Q: The target is a bacterial VapC family toxin from a type II toxin-antitoxin system.

Target sequence: MRRPPASLERRVKVCIEANEPVAMSAVVYAEIRSGIAIAGNPQRHVESFGRLRAWLPVDDWTVEAAEAYTDICAALKPTGNLIGAMDMLIAAHALALGATLVTNNEKEFGRVPGLKVENWTK

Starting antibody Fv, numbered sequentially along each chain: VH: EVQLVQSGAEVKKPGESLKISCKGSGYNFKYEWMGWVRQMPGKGLEWMGVIYPFRSNTRYSPSFQGQVTISADKSISTAYLQWSSLKASDTAMYYCARTDLGLVGGKIIFGMDVWGKGTTVTVSS VL: QSVLTQPPSASGTPGQRVTISCSGSSSNIGSDYVYWYQQLPGTAPKLFIYRDDERASGVPDRFSGSKSGTSASLAISGLRSEDEADYYCAARESGGLYAVFGTGTKVTVL

Computed backbone of the complex, before any changes:
């Protein structure tokens, strides 16, 4: 597996179905690709992302993910446990798929009821 | 309290259809995997399949693929096991079991942590 | 369509240690976690051991699981009359999302 850009290394999020990797959420795609664009599209980063995309397909964010998002909001808002807006979308996507989310941000995502979270950088 | 309540016993003839149910309560039904297990009289346990109710993602044991249909209605927290044409060899006890399915330590976990009491299906002429 | 092999029966007197073996292959026990279920007569199975050696909630500590290579074992120390039941091991078959059960062991308390 090619290493992601150093600026993005700790923020890669992957939705994995129970028996094999499925995809990167389109929301994660937007986070990574926009970070590269903001940095001026460095050739090293563009090439690394291209290799990541070849290895890991991008899965569209769906109406089913939107329904899961409403459940997460209803669970987290009354308790004051909201997580970041983009992280809410990523969590909803994984929950809708019945997938384990692989991330280095396990403290935030661990607040989402029913979401299985793994951290592969530890 | 987490509970799985299964439909009552069934007595059927060969060739008839059947759909038995398993209603989950005390947990978020649509976001937990639900499995089905067969136990023929005097025999051991046989894993049949599993469903994620939210998207109706299903997986079957190779032995049961094409033999039964597993489905769910998340709006009423109910999973189903269905036959289009019963055989005498389908006579058995059928359990539903909530399955803790995911990735832990880089390996897939697959524990069946809560079980229904079972539905007896008798198929005879 | 692999099957995990267990002895059909095992017995002991109260207070004894009983061990139940579960023999599989590299495609199941050798690569995935092992689970153990207790089935009391006339009742549904109950999860006793998960992920090779962890006890489920409420399971007495006299029950222990272990795994070596392609084999797993359930040990019951201090055998009691209430331990008389059928015991099943289970594991996921690698390359798929399905499980296989062991053939089952009836434990008798003499």
């Amino acid at each position: 597996m090619r290493r992601p850009p150093a600026s993005l290394e700790r923020r890669v999020k992957v939705c994995i179905e129970a028996n094999e990797p499925v995809a990167m959420s389109a929301v994660v795609y937007a986070e990574i690709r926009s970070g590269i664009a903001i940095a001026g599209n460095p050739q090293r980063h563009v090439e690394s992302f291209g290799r990541l995309r070849a290895w890991l397909p991008v899965d569209d964010w769906t109406v089913e993910a939107a329904e899961a998002y409403t459940d997460i909001c209803a669970a987290l808002k009354p308790t004051g446990n909201l997580i970041g807006a983009m992280d809410m979308l990523i969590a909803a996507h994984a929950l809708a798929l019945g997938a384990t989310l692989v991330t280095n941000n396990e403290k935030e995502f661990g607040r989402v009821p029913g979401l299985k979270v793994e951290n592969w950088t530890k | 309290e987490v509970q799985l309540v299964q439909s009552g016993a069934e007595v059927k003839k060969p060739g008839e259809s059947l759909k038995i149910s398993c209603k989950g309560s005390g947990y978020n039904f649509k976001y937990e995997w639900m499995g089905w297990v067969r136990q023929m009289p005097g025999k051991g346990l046989e894993w049949m399949g599993v469903i994620y109710p939210f998207r109706s993602n299903t997986r079957y044991s190779p032995s049961f693929q094409g033999q039964v249909t597993i489905s769910a209605d998340k709006s009423i927290s109910t999973a189903y096991l269905q036959w289009s044409s019963l055989k005498a060899s389908d006579t058995a006890m059928y359990y539903c079991a909530r399955t803790d399915l995911g990735l832990v330590g880089g390996k897939i976990i697959f524990g069946m942590d809560v079980w229904g009491k079972g539905t007896t299906v008798t198929v005879s002429s | 369509q692999s099957v995990l092999t267990q002895p059909p029966s095992a017995s002991g007197t109260p207070g004894q240690r009983v061990t139940i073996s579960c023999s599989g292959s590299s495609s199941n026990i050798g690569s995935d976690y092992v689970y153990w279920y207790q089935q009391l007569p006339g009742t549904a199975p109950k999860l006793f051991i998960y992920r090779d050696d962890e006890r489920a909630s409420g399971v007495p500590d006299r029950f222990s699981g272990s795994k070596s290579g392609t084999s797993a074992s359930l040990a019951i120390s201090g055998l009691r009359s209430e331990d008389e039941a059928d015991y099943y091991c289970a594991a996921r078959e690698s390359g798929g999302l399905y499980a296989v059960f062991g053939t089952g062991t009836k434990v008798t308390v003499l």

A: All structures here are computed, and so is every verdict on whether binding rises, falls or holds; nothing is measured.

Q: The first trial is VH Y52L, in CDR-H2. The tyrosine hydrogen-bonds to the backbone of target L95 and rests against L97 and G98. Is the replacement predicted to be favourable or unfavourable for binding?

A: Strongly unfavourable, so the starting design remains the template. No reliable bound arrangement emerges. Leucine is hydrophobic but has neither the ring nor the hydroxyl, and one or both may anchor this loop.

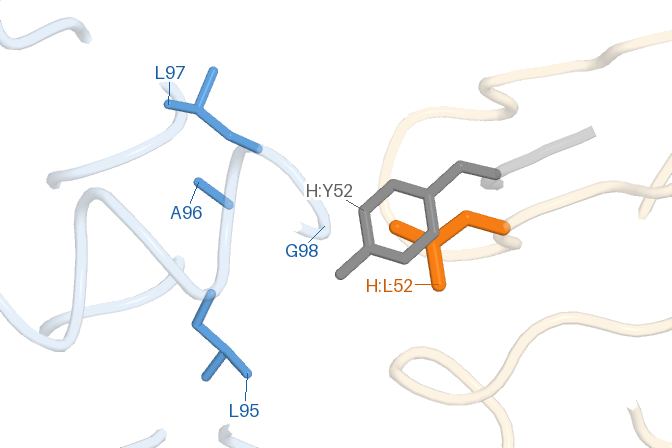
VH Y52L near target L95, A96, L97 and G98, with the old side chain gray, the new one orange and target residues blue. Throughout, dashed lines are the polar contacts of just the one model drawn; the text goes by what most predictions agree on, which may be fewer bonds.

Q: In CDR-H3, VH G105 makes a backbone hydrogen bond to target E118. Does predicted binding drop with G105A?

A: No, it holds steady, and the template is unchanged. Alanine keeps the bond, which needs no side chain, and there seems to be room for its methyl group.

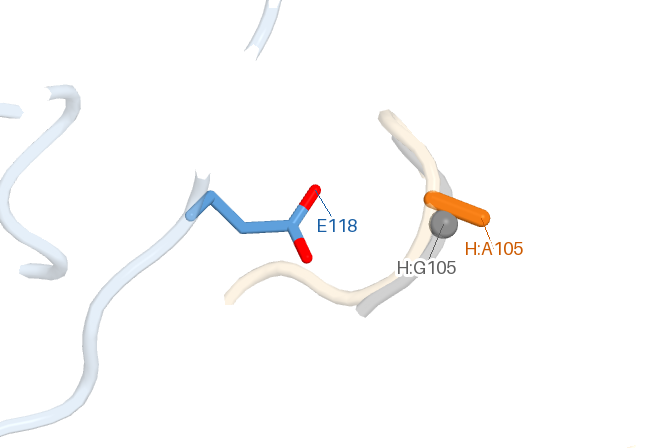
VH G105A beside target E118.

Q: VH N57, in CDR-H2, only grazes target E17 and L97. Would swapping the template for N57I improve predicted binding?

A: No, it's a lateral change, and it is set aside. Isoleucine just brushes L97, probably burying too little surface to matter.

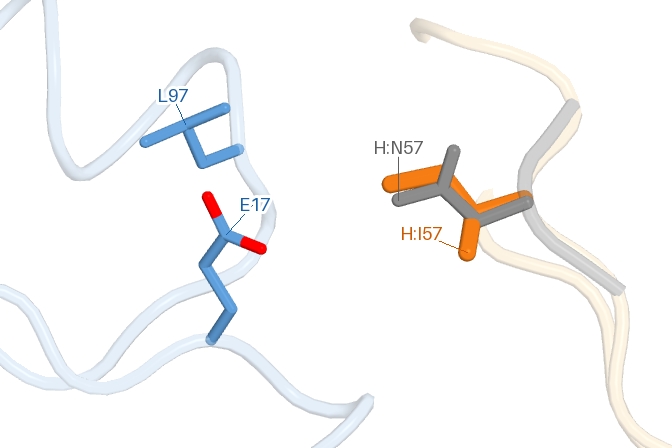
VH N57I with target E17 and L97.

Q: How about VH G102S, in CDR-H3, where glycine lightly touches target T100 and K116? Favourable or unfavourable?

A: Neither; it looks neutral in the prediction, and glycine stays. Serine settles against K116, while VH D100 loses its salt bridge to that lysine. These may offset each other, or both may count for little.

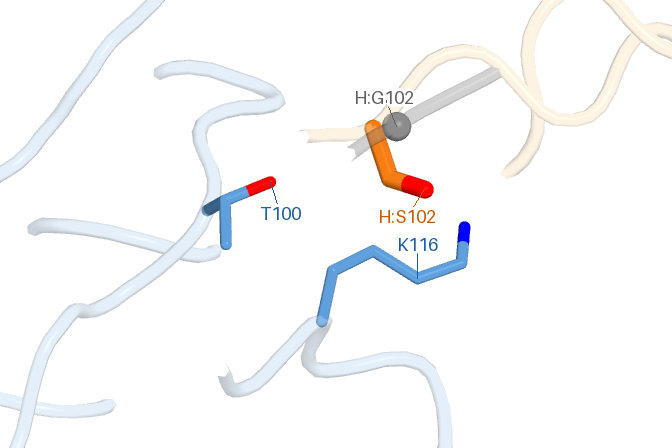
VH G102S with target T100 and K116.

Q: VH V104, in the same loop, makes glancing contact with target E118. Does V104S lower predicted binding?

A: No, it stays level, and the template stands. Serine is just as marginal against E118, suggesting that neither side chain contributes much.

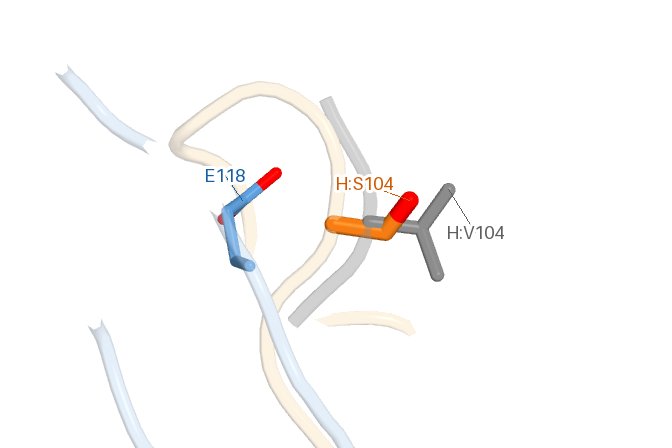
VH V104S beside target E118.

Q: Back at VH G105, with its backbone bond to target E118, would G105S be expected to improve on the template?

A: No, it's a sideways move and is not kept. Serine preserves that bond, though neighbouring VH G106 loses its own to E118. The loop apparently tolerates this small rearrangement.

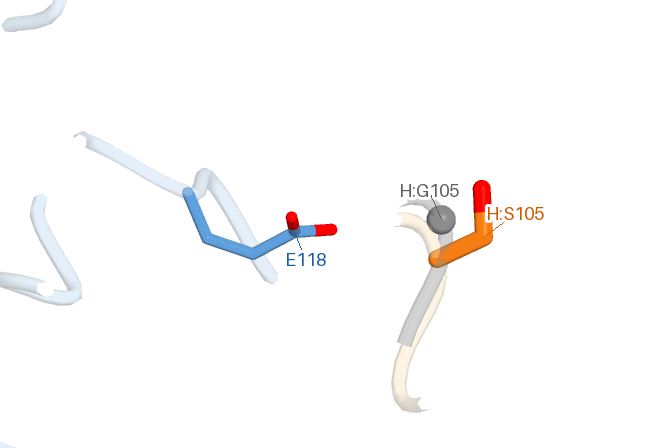
VH G105S beside target E118.

Q: VH Y52V replaces the tyrosine that bonds to the target's L95 backbone and lies against L97 and G98. How is it predicted to affect binding?

A: Very unfavourably, so tyrosine stays. The complex again has no dependable pose. Valine is short and nonpolar, and presumably can neither cover that surface nor supply the bond.

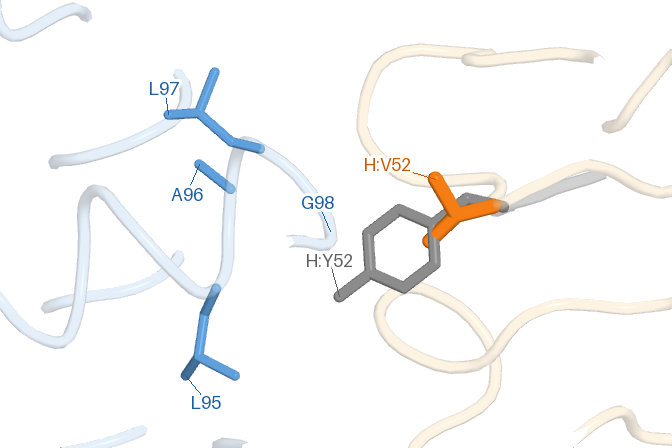
VH Y52V with target L95, A96, L97 and G98.

Q: VH Y52N puts a polar amide at that same contact with target L95, L97 and G98. Does predicted binding drop?

A: Yes, it drops sharply, with no trustworthy pose, and the template is retained. Asparagine can form hydrogen bonds but is much shorter than tyrosine. The three replacements together suggest a need for tyrosine's reach and flat ring, though they don't separate the ring's role from the hydroxyl's.

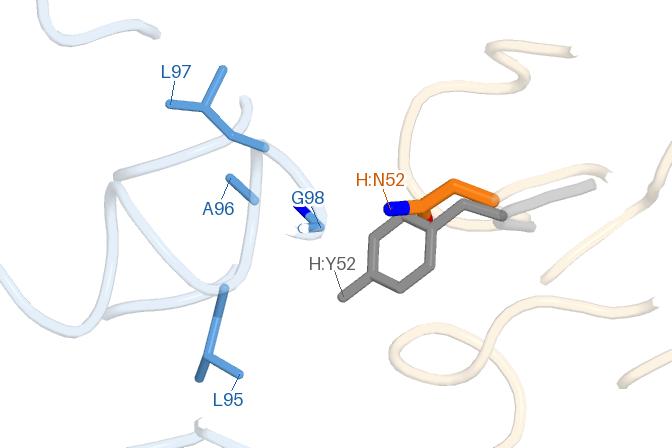
VH Y52N with target L95, A96, L97 and G98.

Q: In CDR-H3, VH D100 forms a salt bridge with target K116. Would D100P give a better predicted binder?

A: No, it comes out about even, and aspartate stays. Proline only skims K116, so the bridge looks dispensable here. Salt bridges near solvent often add little, because water serves both charges well.

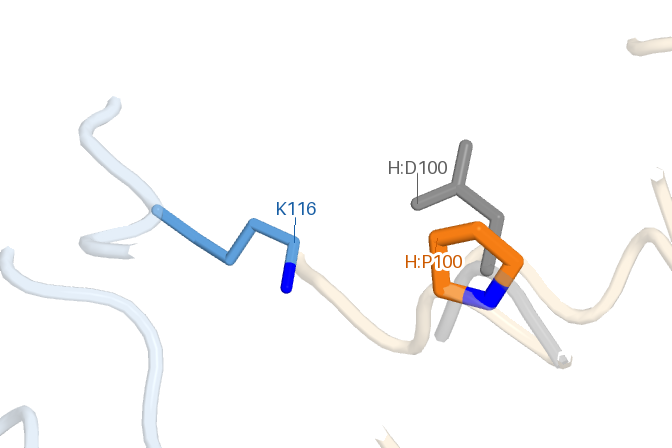
VH D100P beside target K116.

Q: VH R55, in CDR-H2, lies against target A96 and L97. Is R55I predicted to be favourable or unfavourable?

A: Favourable, and it becomes the template. Isoleucine sits against L97 and E64. Arginine had no salt bridge to the target, so a compact hydrophobic side chain plausibly covers this patch without the cost of partly burying a charge.

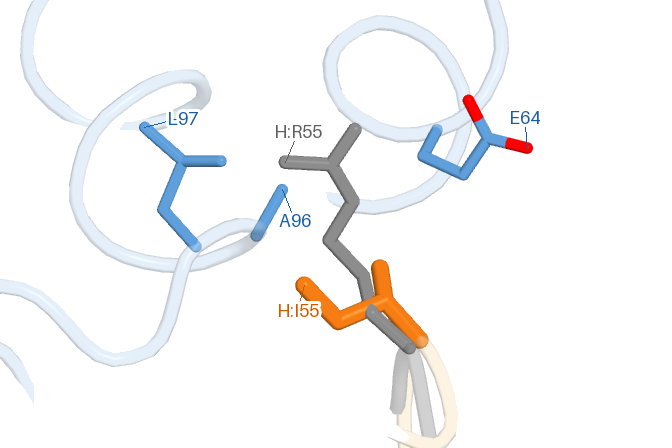
VH R55I with target E64, A96 and L97.

Q: In this template, VH L103 of CDR-H3 contacts target I16 and T100, and its backbone hydrogen-bonds to T100. Does predicted binding fall with L103A?

A: No, it holds, and leucine is retained. Alanine keeps both contacts and the bond, although VH G106 loses its backbone bond to target E118. Leucine's extra bulk seems to add little.

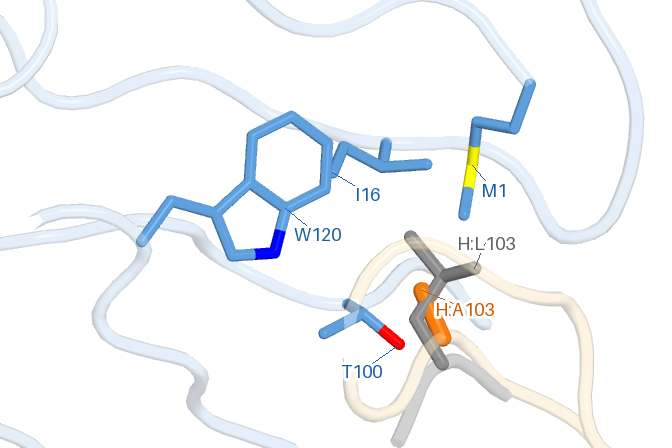
VH L103A with target M1, I16, T100 and W120.

Q: Now take VH L103Y/G106R. The leucine meets target I16 and T100, and the glycine's backbone bonds to E118. Would this variant be predicted to beat the template?

A: Yes, an improvement, and both replacements carry forward. Y103 keeps the T100 backbone bond and spreads across target I16, A18, T100 and W120. R106 keeps the E118 bond, leans on W120 and hydrogen-bonds to its backbone. VH L101 gives up contact with target A18. Wider coverage of this partly hydrophobic surface probably helps, but neither replacement can be credited alone.

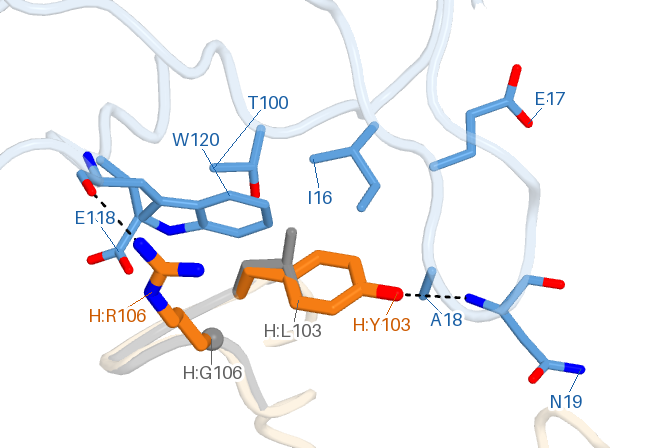
VH L103Y/G106R with target I16, E17, A18, N19, T100, E118 and W120.

Q: What about VH D100F/VL G95N? The aspartate pairs with target K116, and the glycine, in CDR-L3, grazes target N19. Favourable or unfavourable?

A: Predicted to be unfavourable, so neither is kept. F100 finds no consistent partner on the target, and VL N95 still only grazes N19. The lost salt bridge is a doubtful explanation, since D100P shed it harmlessly in an earlier template. Phenylalanine's bulk or the loss of glycine's flexibility could be responsible, but the contacts don't settle it.

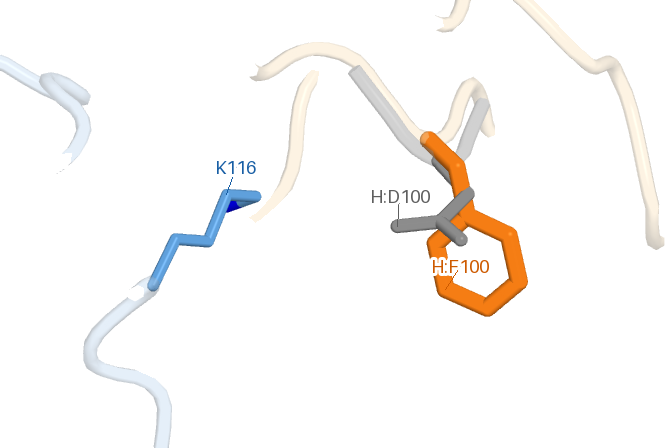
VH D100F beside target K116.

Q: VH Y103 covers target I16, A18, T100 and W120 and bonds to T100 through its backbone. Does Y103N reduce predicted binding?

A: Yes, it drops, and tyrosine stays. Asparagine keeps the backbone bond and touches target M1, I16 and T100, but leaves A18 and W120. VH V104 moves against E118, while VH R106 loses its hydrogen bonds to E118 and W120 and its packing with W120. Since alanine was tolerated before R106 arrived, small size alone is an unlikely explanation. The ring may both add coverage and hold the loop where R106 can engage.

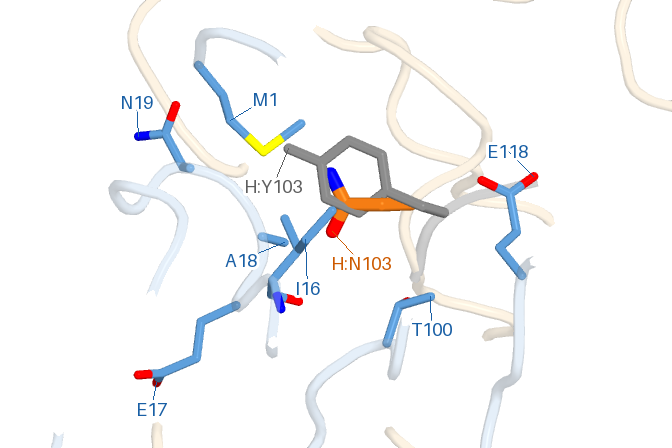
VH Y103N with target M1, I16, E17, A18, N19, T100 and E118.

Q: VH N28, in CDR-H1, has no consistent contact with the target. Would swapping the template for N28W improve predicted binding?

A: Yes, an improvement, and it becomes the template. Tryptophan reaches target D71 and P113, probably extending the interface with its broad ring; aromatic rings often sit well against proline. The gain comes even though VH R106 now lies near the like-charged target R3.

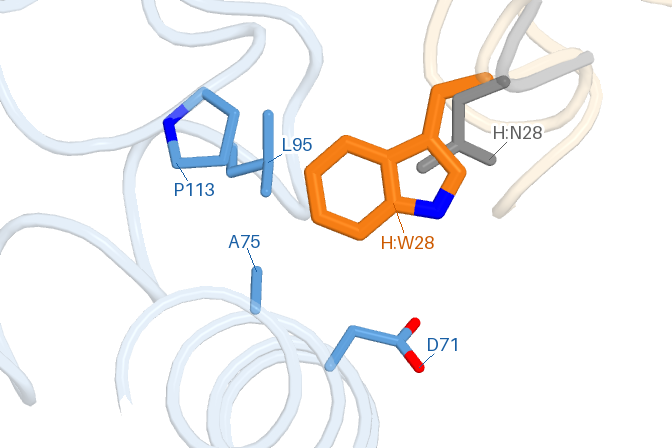
VH N28W with target D71, A75, L95 and P113.

Q: Which design is best overall?

A: The one carrying VH N28W/R55I/L103Y/G106R, with VL unchanged. It is predicted to bind far better than the start, and its interface is modelled with confidence.

Its sequence is: VH: EVQLVQSGAEVKKPGESLKISCKGSGYWFKYEWMGWVRQMPGKGLEWMGVIYPFISNTRYSPSFQGQVTISADKSISTAYLQWSSLKASDTAMYYCARTDLGYVGRKIIFGMDVWGKGTTVTVSS VL: QSVLTQPPSASGTPGQRVTISCSGSSSNIGSDYVYWYQQLPGTAPKLFIYRDDERASGVPDRFSGSKSGTSASLAISGLRSEDEADYYCAARESGGLYAVFGTGTKVTVL

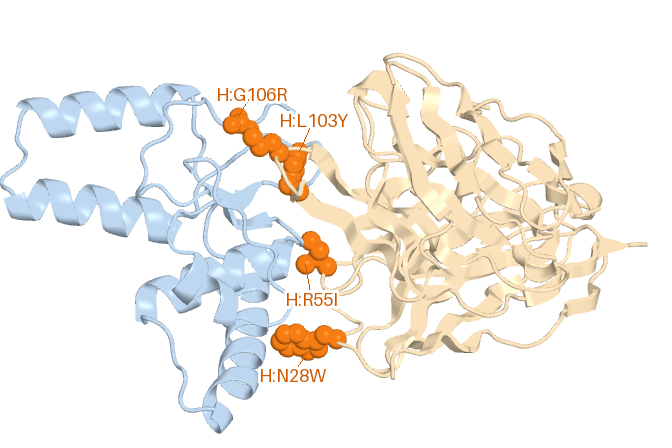
The whole final complex, with the target pale blue, the binder pale orange and side chains that differ from the start as orange spheres.

Q: What does this target want from a binder?

A: The predictions favour an interface carried mostly by VH. Keep tyrosine at VH 52, against target L97 and G98 and bonded to the L95 backbone. Nearby, they favour hydrophobic isoleucine at VH 55, against target E64 and L97, and a large aromatic at VH 28, reaching D71 and P113.

In CDR-H3 they favour tyrosine at 103 together with arginine at 106. In the final model Y103 covers target I16, A18, T100 and W120 and hydrogen-bonds to T100 and the N19 backbone. R106 still rests on W120, though its hydrogen bonds no longer appear and target R3 is close.

Other contacts are modelled but untested by replacement. VH K30 and R59 form salt bridges with target D71 and E20, while the aromatic VH Y31 and F54 lie along the target helix around A68. VH I108 and VL L97 add hydrophobic contact at target A18.

The replacements tried at VH 57, 102, 104 and 105 make little predicted difference, and the salt bridge to target K116 appears optional. Avoid VH D100F combined with VL G95N, asparagine at VH 103 alongside R106, and above all a smaller, non-aromatic side chain at VH 52.